The starting design is a 64-residue, three-helix minibinder aimed at FliS, a bacterial flagellar secretion chaperone.

Target sequence: MYGTRYQVYQQTDILTADPKRLVMICYEEAIRNLNIAKAKYLSKEYEAKGKALQKSLNIISELRETLDFERGGEIAKHLDRLYGFMTRHIIEADQRRNVTGFSQAAAMIEELKSAWEQAFYAQPDNSHEYLSQKREGSYPLSL

Starting design: EEEDEEESLTDRALRAYRRRAEESADEEDGFYAQINQEMARSPTLRRSVQRLMRKYLGEDDDEQ

Computed backbone of the complex, before any changes:
């Protein structure tokens, strides 16, 4: 119920996020909506489940549309196949009323999210902001 | 008339992602290029994608 930290986050960062941060937010939202869909299915709120699934599918579709096989090479082709599998898997899981499929898709996205996080930030936890400010002392103009 | 449903974080993220990608599609250093270039040179992403393809699609990393 209370997503207090998450709510503050959603109001301030998304419109100004750099490219890498937007990718991470999209992955986080895809995962969140798959988990919502599972919960809504289990509580028999099928309209809300359908809306959550559609949000996850839309995110996957946008991630696919930004793949550029010239710039992204073989990994972009592989990602395209994975996103296609995720899309089909989610749709089939919904048709078969198999909520485990929603969890499997979320787990796939979580693994990709972790890999992107390492690729973008090369850090164990988010310590890049920490490293850029390594010394104590505030930024001169921060506040 | 009724106001539209309040736009969720998901919908805002989708719109921002699409807009940034479209605005920079022709730029060699823009959003679109940055994401794809990071993708191409990331060993971590390559390993994860290969693992997932093997696990769920039954394929090794030799795409034909």
């Amino acid at each position: 119920m209370y997503g207090t930290r998450y709510q503050v986050y959603q109001q301030t960062d998304i419109l100004t996020a750099d490219p890498k941060r937007l990718v991470m937010i999209c992955y986080e939202e895809a995962i969140r909506n798959l988990n919502i869909a599972k919960a809504k299915y289990l509580s028999k709120e099928y309209e809300a489940k359908g809306k959550a699934l559609q949000k996850s599918l839309n995110i996957i579709s946008e991630l696919r549309e930004t793949l550029d096989f010239e710039r992204g090479g073989e990994i972009a082709k592989h990602l395209d196949r994975l996103y296609g599998f995720m899309t089909r898997h989610i749709i089939e899981a919904d048709q078969r009323r198999n909520v485990t499929g929603f969890s499997q898709a979320a787990a796939m996205i979580e693994e990709l999210k972790s890999a992107w996080e390492q690729a973008f930030y090369a850090q164990p936890d988010n310590s890049h902001e920490y490293l850029s400010q390594k010394r104590e002392g505030s930024y001169p103009l921060s506040l | 008339e009724e106001e539209d449903e309040e736009e969720s974080l998901t919908d805002r993220a989708l719109r921002a992602y699409r807009r940034r990608a479209e605005e920079s599609a022709d730029e060699e250093d823009g959003f679109y290029a940055q994401i794809n270039q990071e993708m191409a040179r990331s060993p971590t992403l390559r390993r994860s994608v290969q693992r997932l393809m093997r696990k769920y699609l039954g394929e090794d990393d030799d795409e034909q």

The binder wraps around a largely helical surface. Helix 1 lies against target Leu22, Glu29 and Glu62. Helix 2 runs from target Pro19 past the loop at Leu67 and Asp68 to Trp116, and helix 3 covers target Ile75, Leu82 and Met108. All structures and outcomes here are computed predictions, untested by experiment. Each design changes the binder in the best design so far, called the parent.

## Design 1

What do L9P and L52M do to binding?

Prediction: They enhance it, and this design becomes the parent.

Binder Met52 touches the same target residues as leucine did: Leu82, Met108, Glu111 and Leu112. Its flexible chain may fit this mostly greasy patch better. Pro9 gives up leucine's packing on target Gln10 and Ile14, but may steady the start of helix 1. Neither can be credited alone.

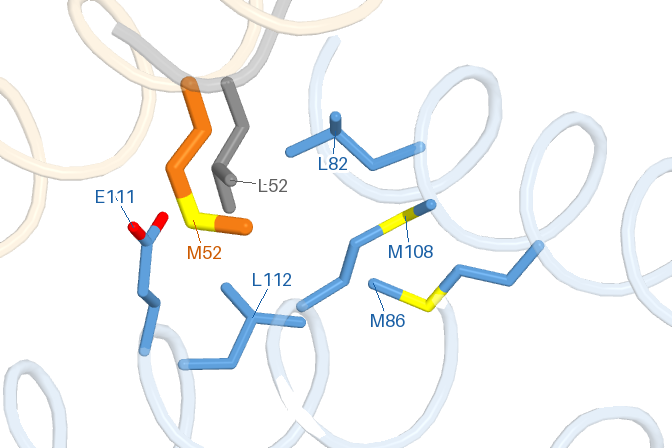
L52M beside target Leu82, Met108 and Leu112, with the old side chain gray, the new one orange and target residues blue. Dashes in these pictures mark polar contacts in a single prediction; a bond that most other predictions lack is treated as absent in the text.

## Design 2

Do R46I and M52W impair binding?

Prediction: Yes, binding is impaired, so the parent stays.

Binder Ile46 rests on target Ile75, which arginine only grazed. Trp52 reaches target Met86 and hydrogen-bonds to Glu111, but leaves Leu112, while binder Met39 loses target Leu67. The rigid ring may be too bulky here.

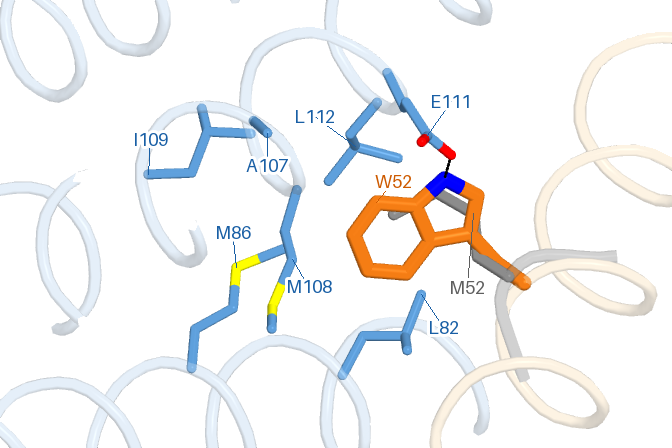
M52W among target Leu82, Met86, Glu111 and Leu112.

## Design 3

How do N36Y and K55L alter the interaction?

Prediction: It is greatly diminished, and neither substitution is kept.

In the parent, binder Asn36 hydrogen-bonds to the backbone of target Thr66 and Asp68, and binder Lys55 forms a salt bridge with target Glu111. Tyrosine may not fit the loop, and leucine has no charge to offer. The model cannot place this design reliably, so its contacts are unknown.

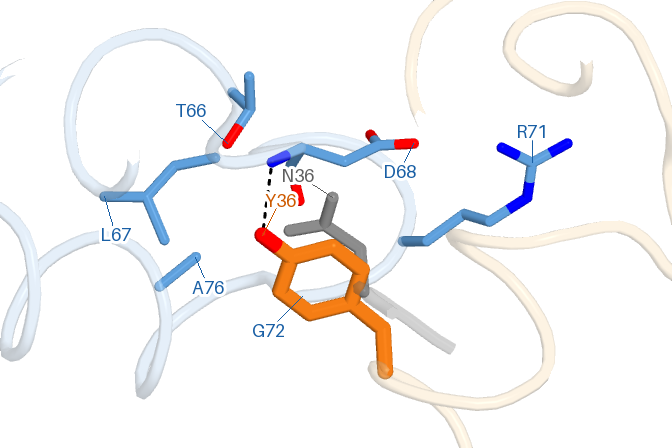
N36Y near target Thr66, Asp68 and Arg71.

## Design 4

Do Q34D and Y56D improve recognition of the target?

Prediction: No, recognition worsens sharply, and the parent stands.

Binder Tyr56 lay against target Phe85 and Met108 and hydrogen-bonded to Glu111. Asp56 retains only Met108, trading a broad ring for a charge that probably suits this oily surface poorly. Binder Asp34 also loses most of glutamine's contact with target Pro19.

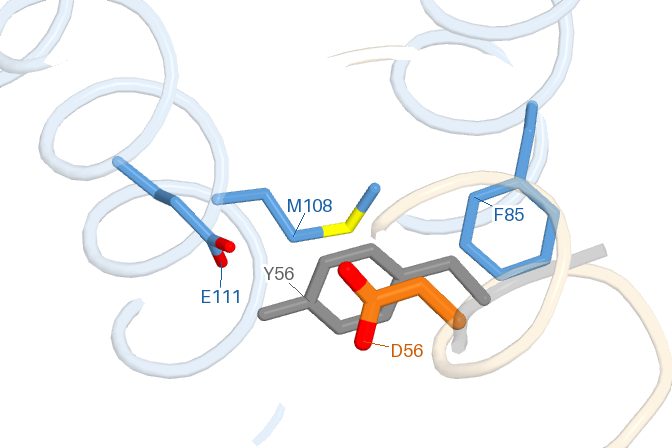
Y56D with target Phe85, Met108 and Glu111.

## Design 5

What effect do Y17M and Q50N have on binding?

Prediction: They enhance it, making this the new parent.

Binder Asn50 hydrogen-bonds to target His78, which glutamine hardly reached. Met17 keeps target Leu22, Cys26 and Glu62, but gives up tyrosine's contacts with Val23 and Leu63 and its hydrogen bond to Thr66. The new bond, an easier fit for the slimmer methionine, or both could explain the gain.

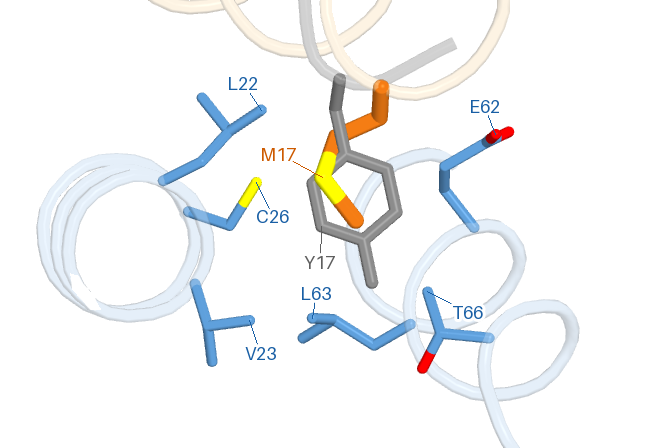
Y17M against target Leu22, Cys26, Glu62 and Thr66.

## Design 6

Is binding impaired by F31W, R46H and L57R?

Prediction: Yes, it weakens, and all three are dropped.

Binder Phe31 covered target Pro19 and Leu22, whereas Trp31 touches only Pro19. Arg57 abandons leucine's packing on target Arg81 and Phe85, perhaps repelled by the arginine. His46 keeps target Ile75. Lost hydrophobic contact is a plausible cause.

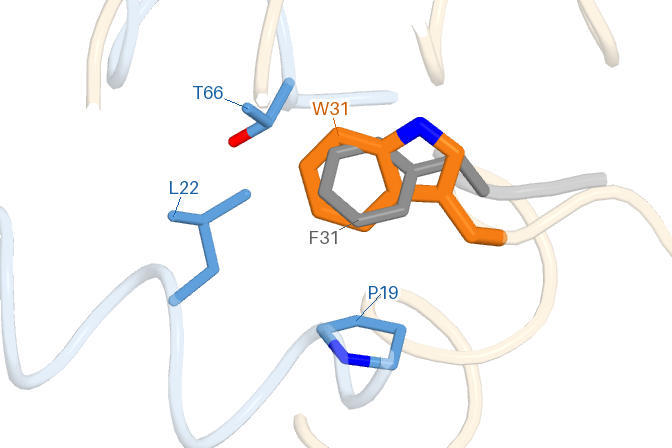
F31W beside target Pro19 and Leu22.

## Design 7

How does the interaction change with R20L, E28A and R46Q?

Prediction: It is diminished, so the parent remains.

Binder Arg20 hydrogen-bonded to the backbone of target Leu15 and Ala17. Leucine's side chain cannot do this and simply rests on target Thr16, which may explain the decline. Binder Ala28 retains the backbone hydrogen bond to target Arg71, and Gln46 still meets target Ile75.

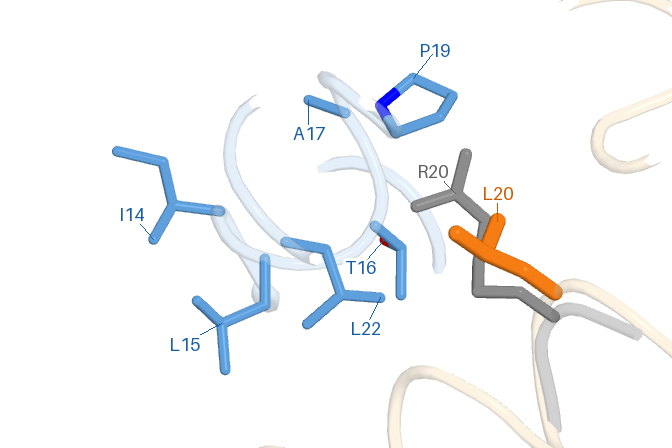
R20L near target Leu15, Thr16 and Ala17.

## Design 8

Do E28P, E38A and R41S confer better recognition?

Prediction: Yes, recognition improves, and all three carry forward.

The contacts do not explain this. Binder Ala38 still touches target Lys20 and Phe120 but loses the salt bridge to Lys20. Position 41 makes no lasting target contact either way. Binder Pro28 keeps the backbone bond to target Arg71 and may stiffen its own loop.

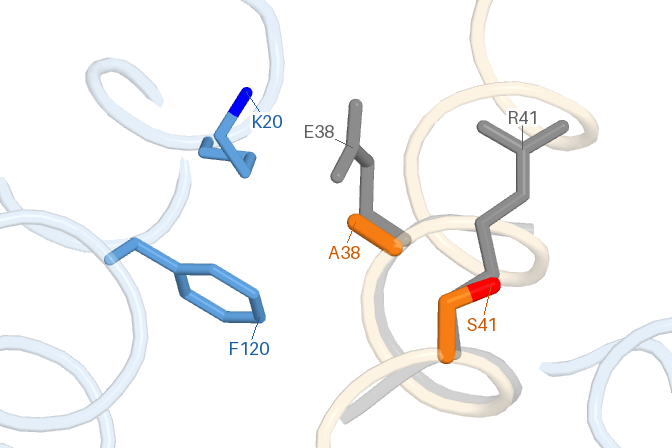
E38A and R41S with target Lys20 and Phe120.

## Design 9

What do T10D, M39I and L45Y do to binding?

Prediction: They impair it severely, and none is adopted.

Binder Thr10 hydrogen-bonded to target Glu29 and Asn33. Asp10 instead puts a negative charge beside Glu29, probably a cost despite its salt bridge to target Arg32. Binder Tyr45 gains target Leu79 and a hydrogen bond to Tyr27, but leucine's contacts with Ile75 and Phe120 disappear. Binder Ile39 loses target Leu67 and Ala76.

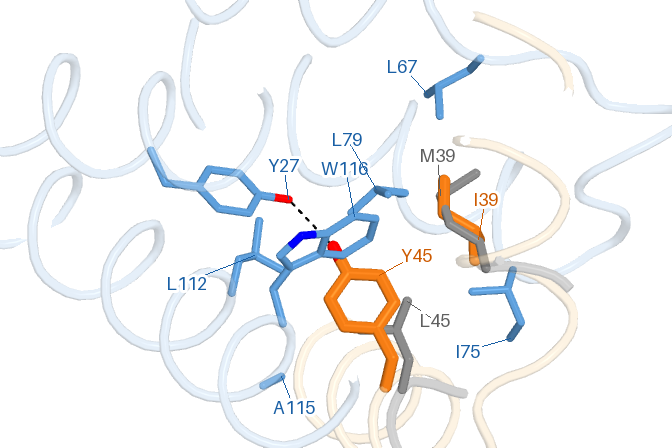
L45Y and M39I among target Tyr27, Ile75, Leu79 and Trp116.

## Design 10

Do A33D and A40I weaken binding?

Prediction: Yes, greatly, and the parent is retained.

Both binder alanines sat against the target, Ala33 on Arg71 and Ala40 on Gly72. Asp33 forms a salt bridge with Arg71 but approaches the like charge of target Asp68. Ile40 presses on Arg71 and Gly72, and binder Pro28 loses its bond to Arg71. There may be little room here.

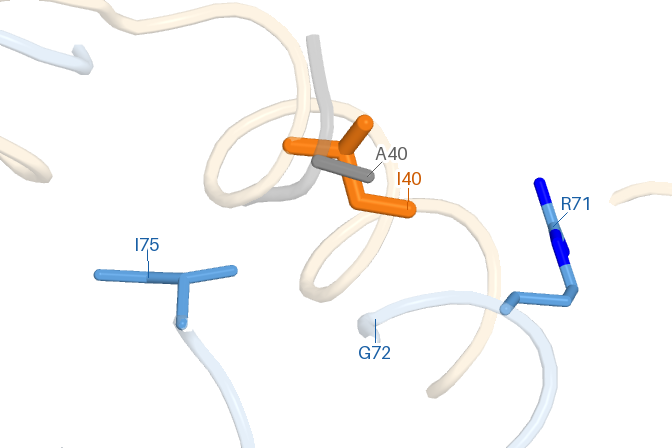
A40I against target Arg71, Gly72 and Ile75.

## Design 11

How do A38Y and M53I affect the interaction?

Prediction: They leave it essentially unaltered, so the parent stays.

Binder Tyr38 keeps alanine's contacts and adds a hydrogen bond to target Lys20. Binder Ile53 holds target His78 and Leu82 but loses Arg81. Both may be tolerated, or their effects may cancel.

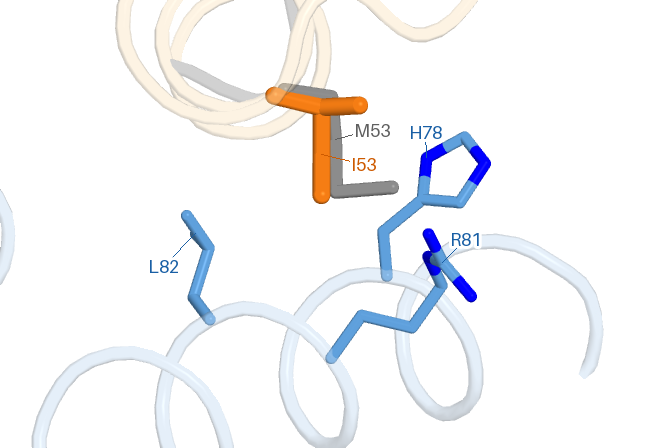
M53I beside target His78, Arg81 and Leu82.

## Design 12

Does recognition improve with T10D, Y32V and A38Y?

Prediction: No, it worsens, and the design is set aside.

Binder Asp10 bonds to target Asn33 and Lys55, yet again trades threonine's hydrogen bonds to Glu29 for a like charge nearby. Binder Val32 largely loses tyrosine's packing on target Glu65 and Thr66. Tyr38 behaves as in design 11, making the other two likelier causes.

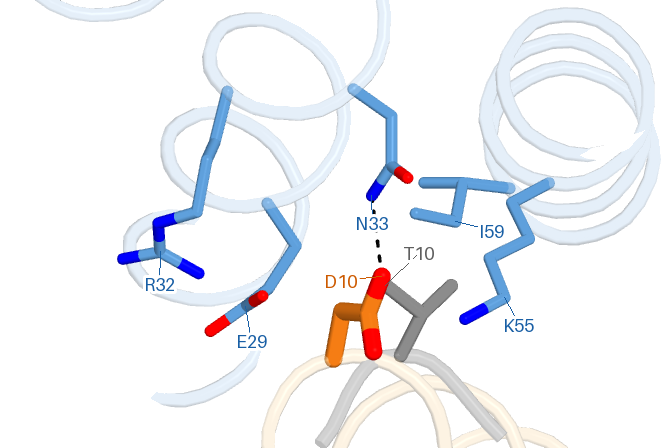
T10D among target Glu29, Asn33 and Lys55.

## Design 13

What happens to binding with T10D and L45Y?

Prediction: It is severely impaired, and the parent is unchanged.

This repeats design 9 without M39I, so that substitution is not needed for the decline. Binder Asp10 again neighbours target Glu29. Tyr45 again reaches target Tyr27 while leaving Ile75 and Phe120, and binder Met39 loses target Ile75 and Ala76. The larger ring may disrupt this hydrophobic cluster.

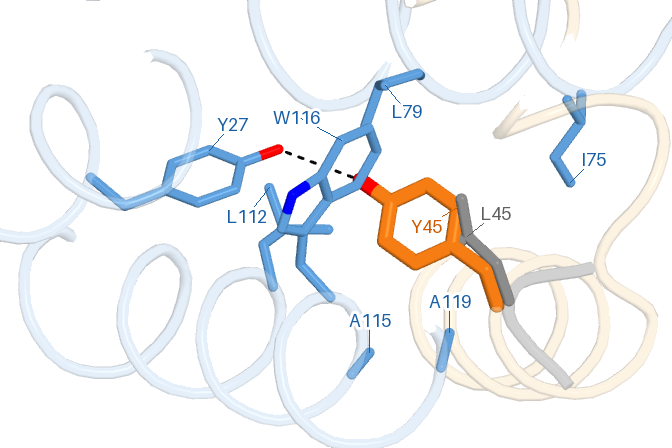
L45Y with target Tyr27, Ile75 and Trp116.

## Design 14

Do N36D, A38R and S48M impair binding?

Prediction: Yes, markedly, and none is carried forward.

Binder Asp36 lacks the amide hydrogens asparagine can donate to the target backbone. Both bonds vanish, and its charge sits beside target Asp68. That probably outweighs binder Arg38 bonding to the backbone of target Ala119, as it leaves Lys20, and Met48 settling onto target Ala115.

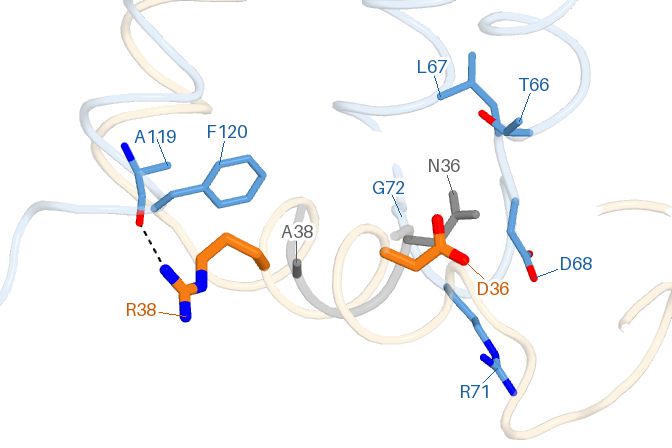
N36D and A38R near target Thr66, Asp68, Ala119 and Phe120.

## Design 15

How do L14V, P28D and Y56L change the interaction?

Prediction: It is greatly diminished, so the parent holds.

Binder Val14 no longer reaches target Asn58, and Asp28 loses the backbone bond to target Arg71. Binder Leu56 keeps target Phe85 but loses Met108 and the hydrogen bond to Glu111. Together with design 4, this suggests that tyrosine's reach and hydroxyl matter.

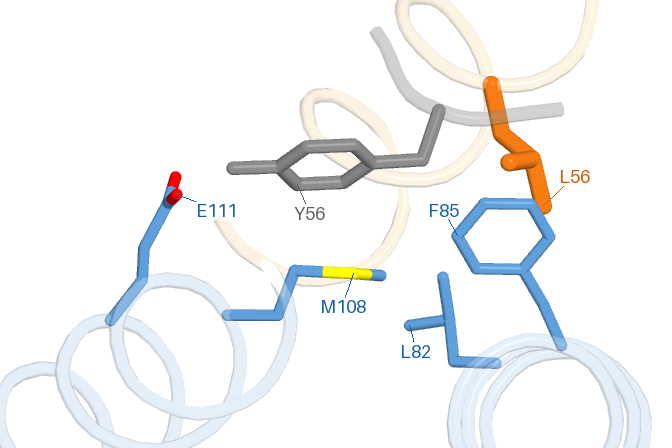
Y56L beside target Phe85, Met108 and Glu111.

## Design 16

Do Y32V and N36H give better recognition?

Prediction: No, it becomes much worse, and both are discarded.

Binder His36 preserves asparagine's packing and its bond to the backbone of target Asp68, but not the bond to Thr66. Val32 only brushes the target, and binder Ile35 loses target Thr66 too. The grip around Thr66 seems to loosen.

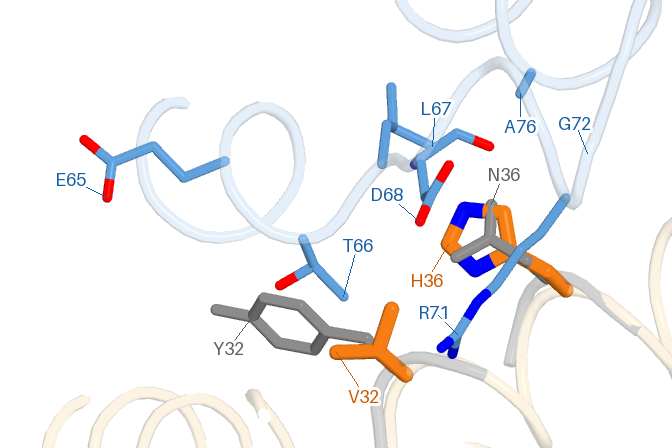
N36H and Y32V around target Glu65, Thr66 and Asp68.

## Design 17

What do D11E and M39I do to binding?

Prediction: They leave it about the same, and the parent is kept.

Binder position 11 has no stable target contact with either acid. Ile39 gives up target Leu67 but keeps Ile75, Ala76, Leu79 and Trp116, apparently enough of methionine's hydrophobic role.

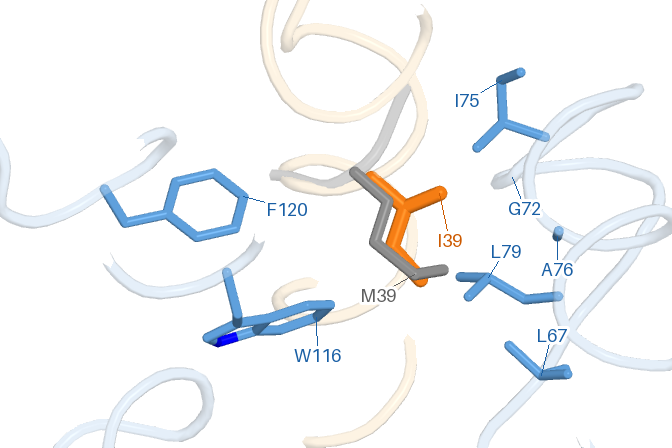
M39I among target Leu67, Ile75, Leu79 and Trp116.

## Design 18

Is binding impaired by P28Q and N36E?

Prediction: Yes, severely, and the parent stays.

Binder Glu36 touches target Arg71 and Gly72 but makes neither of asparagine's backbone bonds. Binder Gln28 loses proline's bond to target Arg71. Every replacement of Asn36 accompanies a large predicted loss, which points to this position, though none is tested alone.

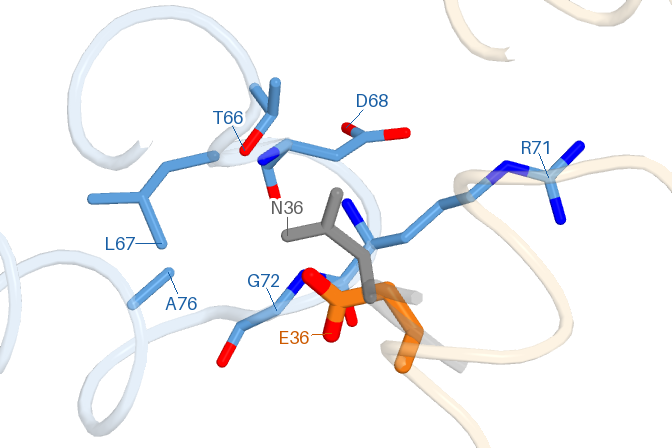
N36E near target Thr66, Asp68, Arg71 and Gly72.

## What the predictions favor

Design 8 is the best overall and is predicted to bind far better than the start, with a confidently modelled interface. It carries L9P, Y17M, E28P, E38A, R41S, Q50N and L52M.

Final design: EEEDEEESPTDRALRAMRRRAEESADEPDGFYAQINQAMASSPTLRRSVNRMMRKYLGEDDDEQ

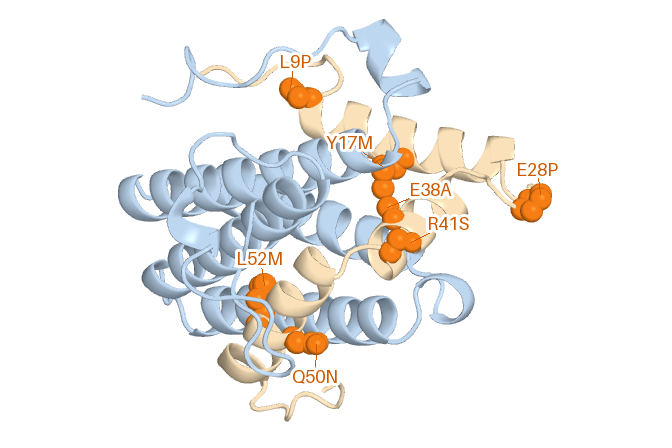
The final complex, with the target pale blue, the binder pale orange and side chains that differ from the start as orange spheres.

Because substitutions always come in groups, preferences at single positions are inferences. The predictions favor hydrophobic side chains of moderate size: binder Met17 and Phe31 on target Leu22, methionine or isoleucine at 39 with Leu45 against target Ile75 and Trp116, Met52 on target Leu82, and Leu57 on target Phe85.

They also favor precisely placed hydrogen bonds. The strongest case is binder Asn36 against the backbone of target Thr66 and Asp68, with binder Tyr32 packed alongside. Others link binder Thr10 to target Glu29, Arg20 to the target backbone at Leu15 and Ala17, Asn50 to target His78, and Tyr56 to target Glu111. Binder positions 33 and 40 seem best kept small and 28 as proline, while 38 accepts alanine or tyrosine.

The predictions argue against acids beside target Glu29 or Asp68, larger rings at binder positions 31, 45 and 52, and shorter side chains at 32 and 56, even when such a change brings a new contact.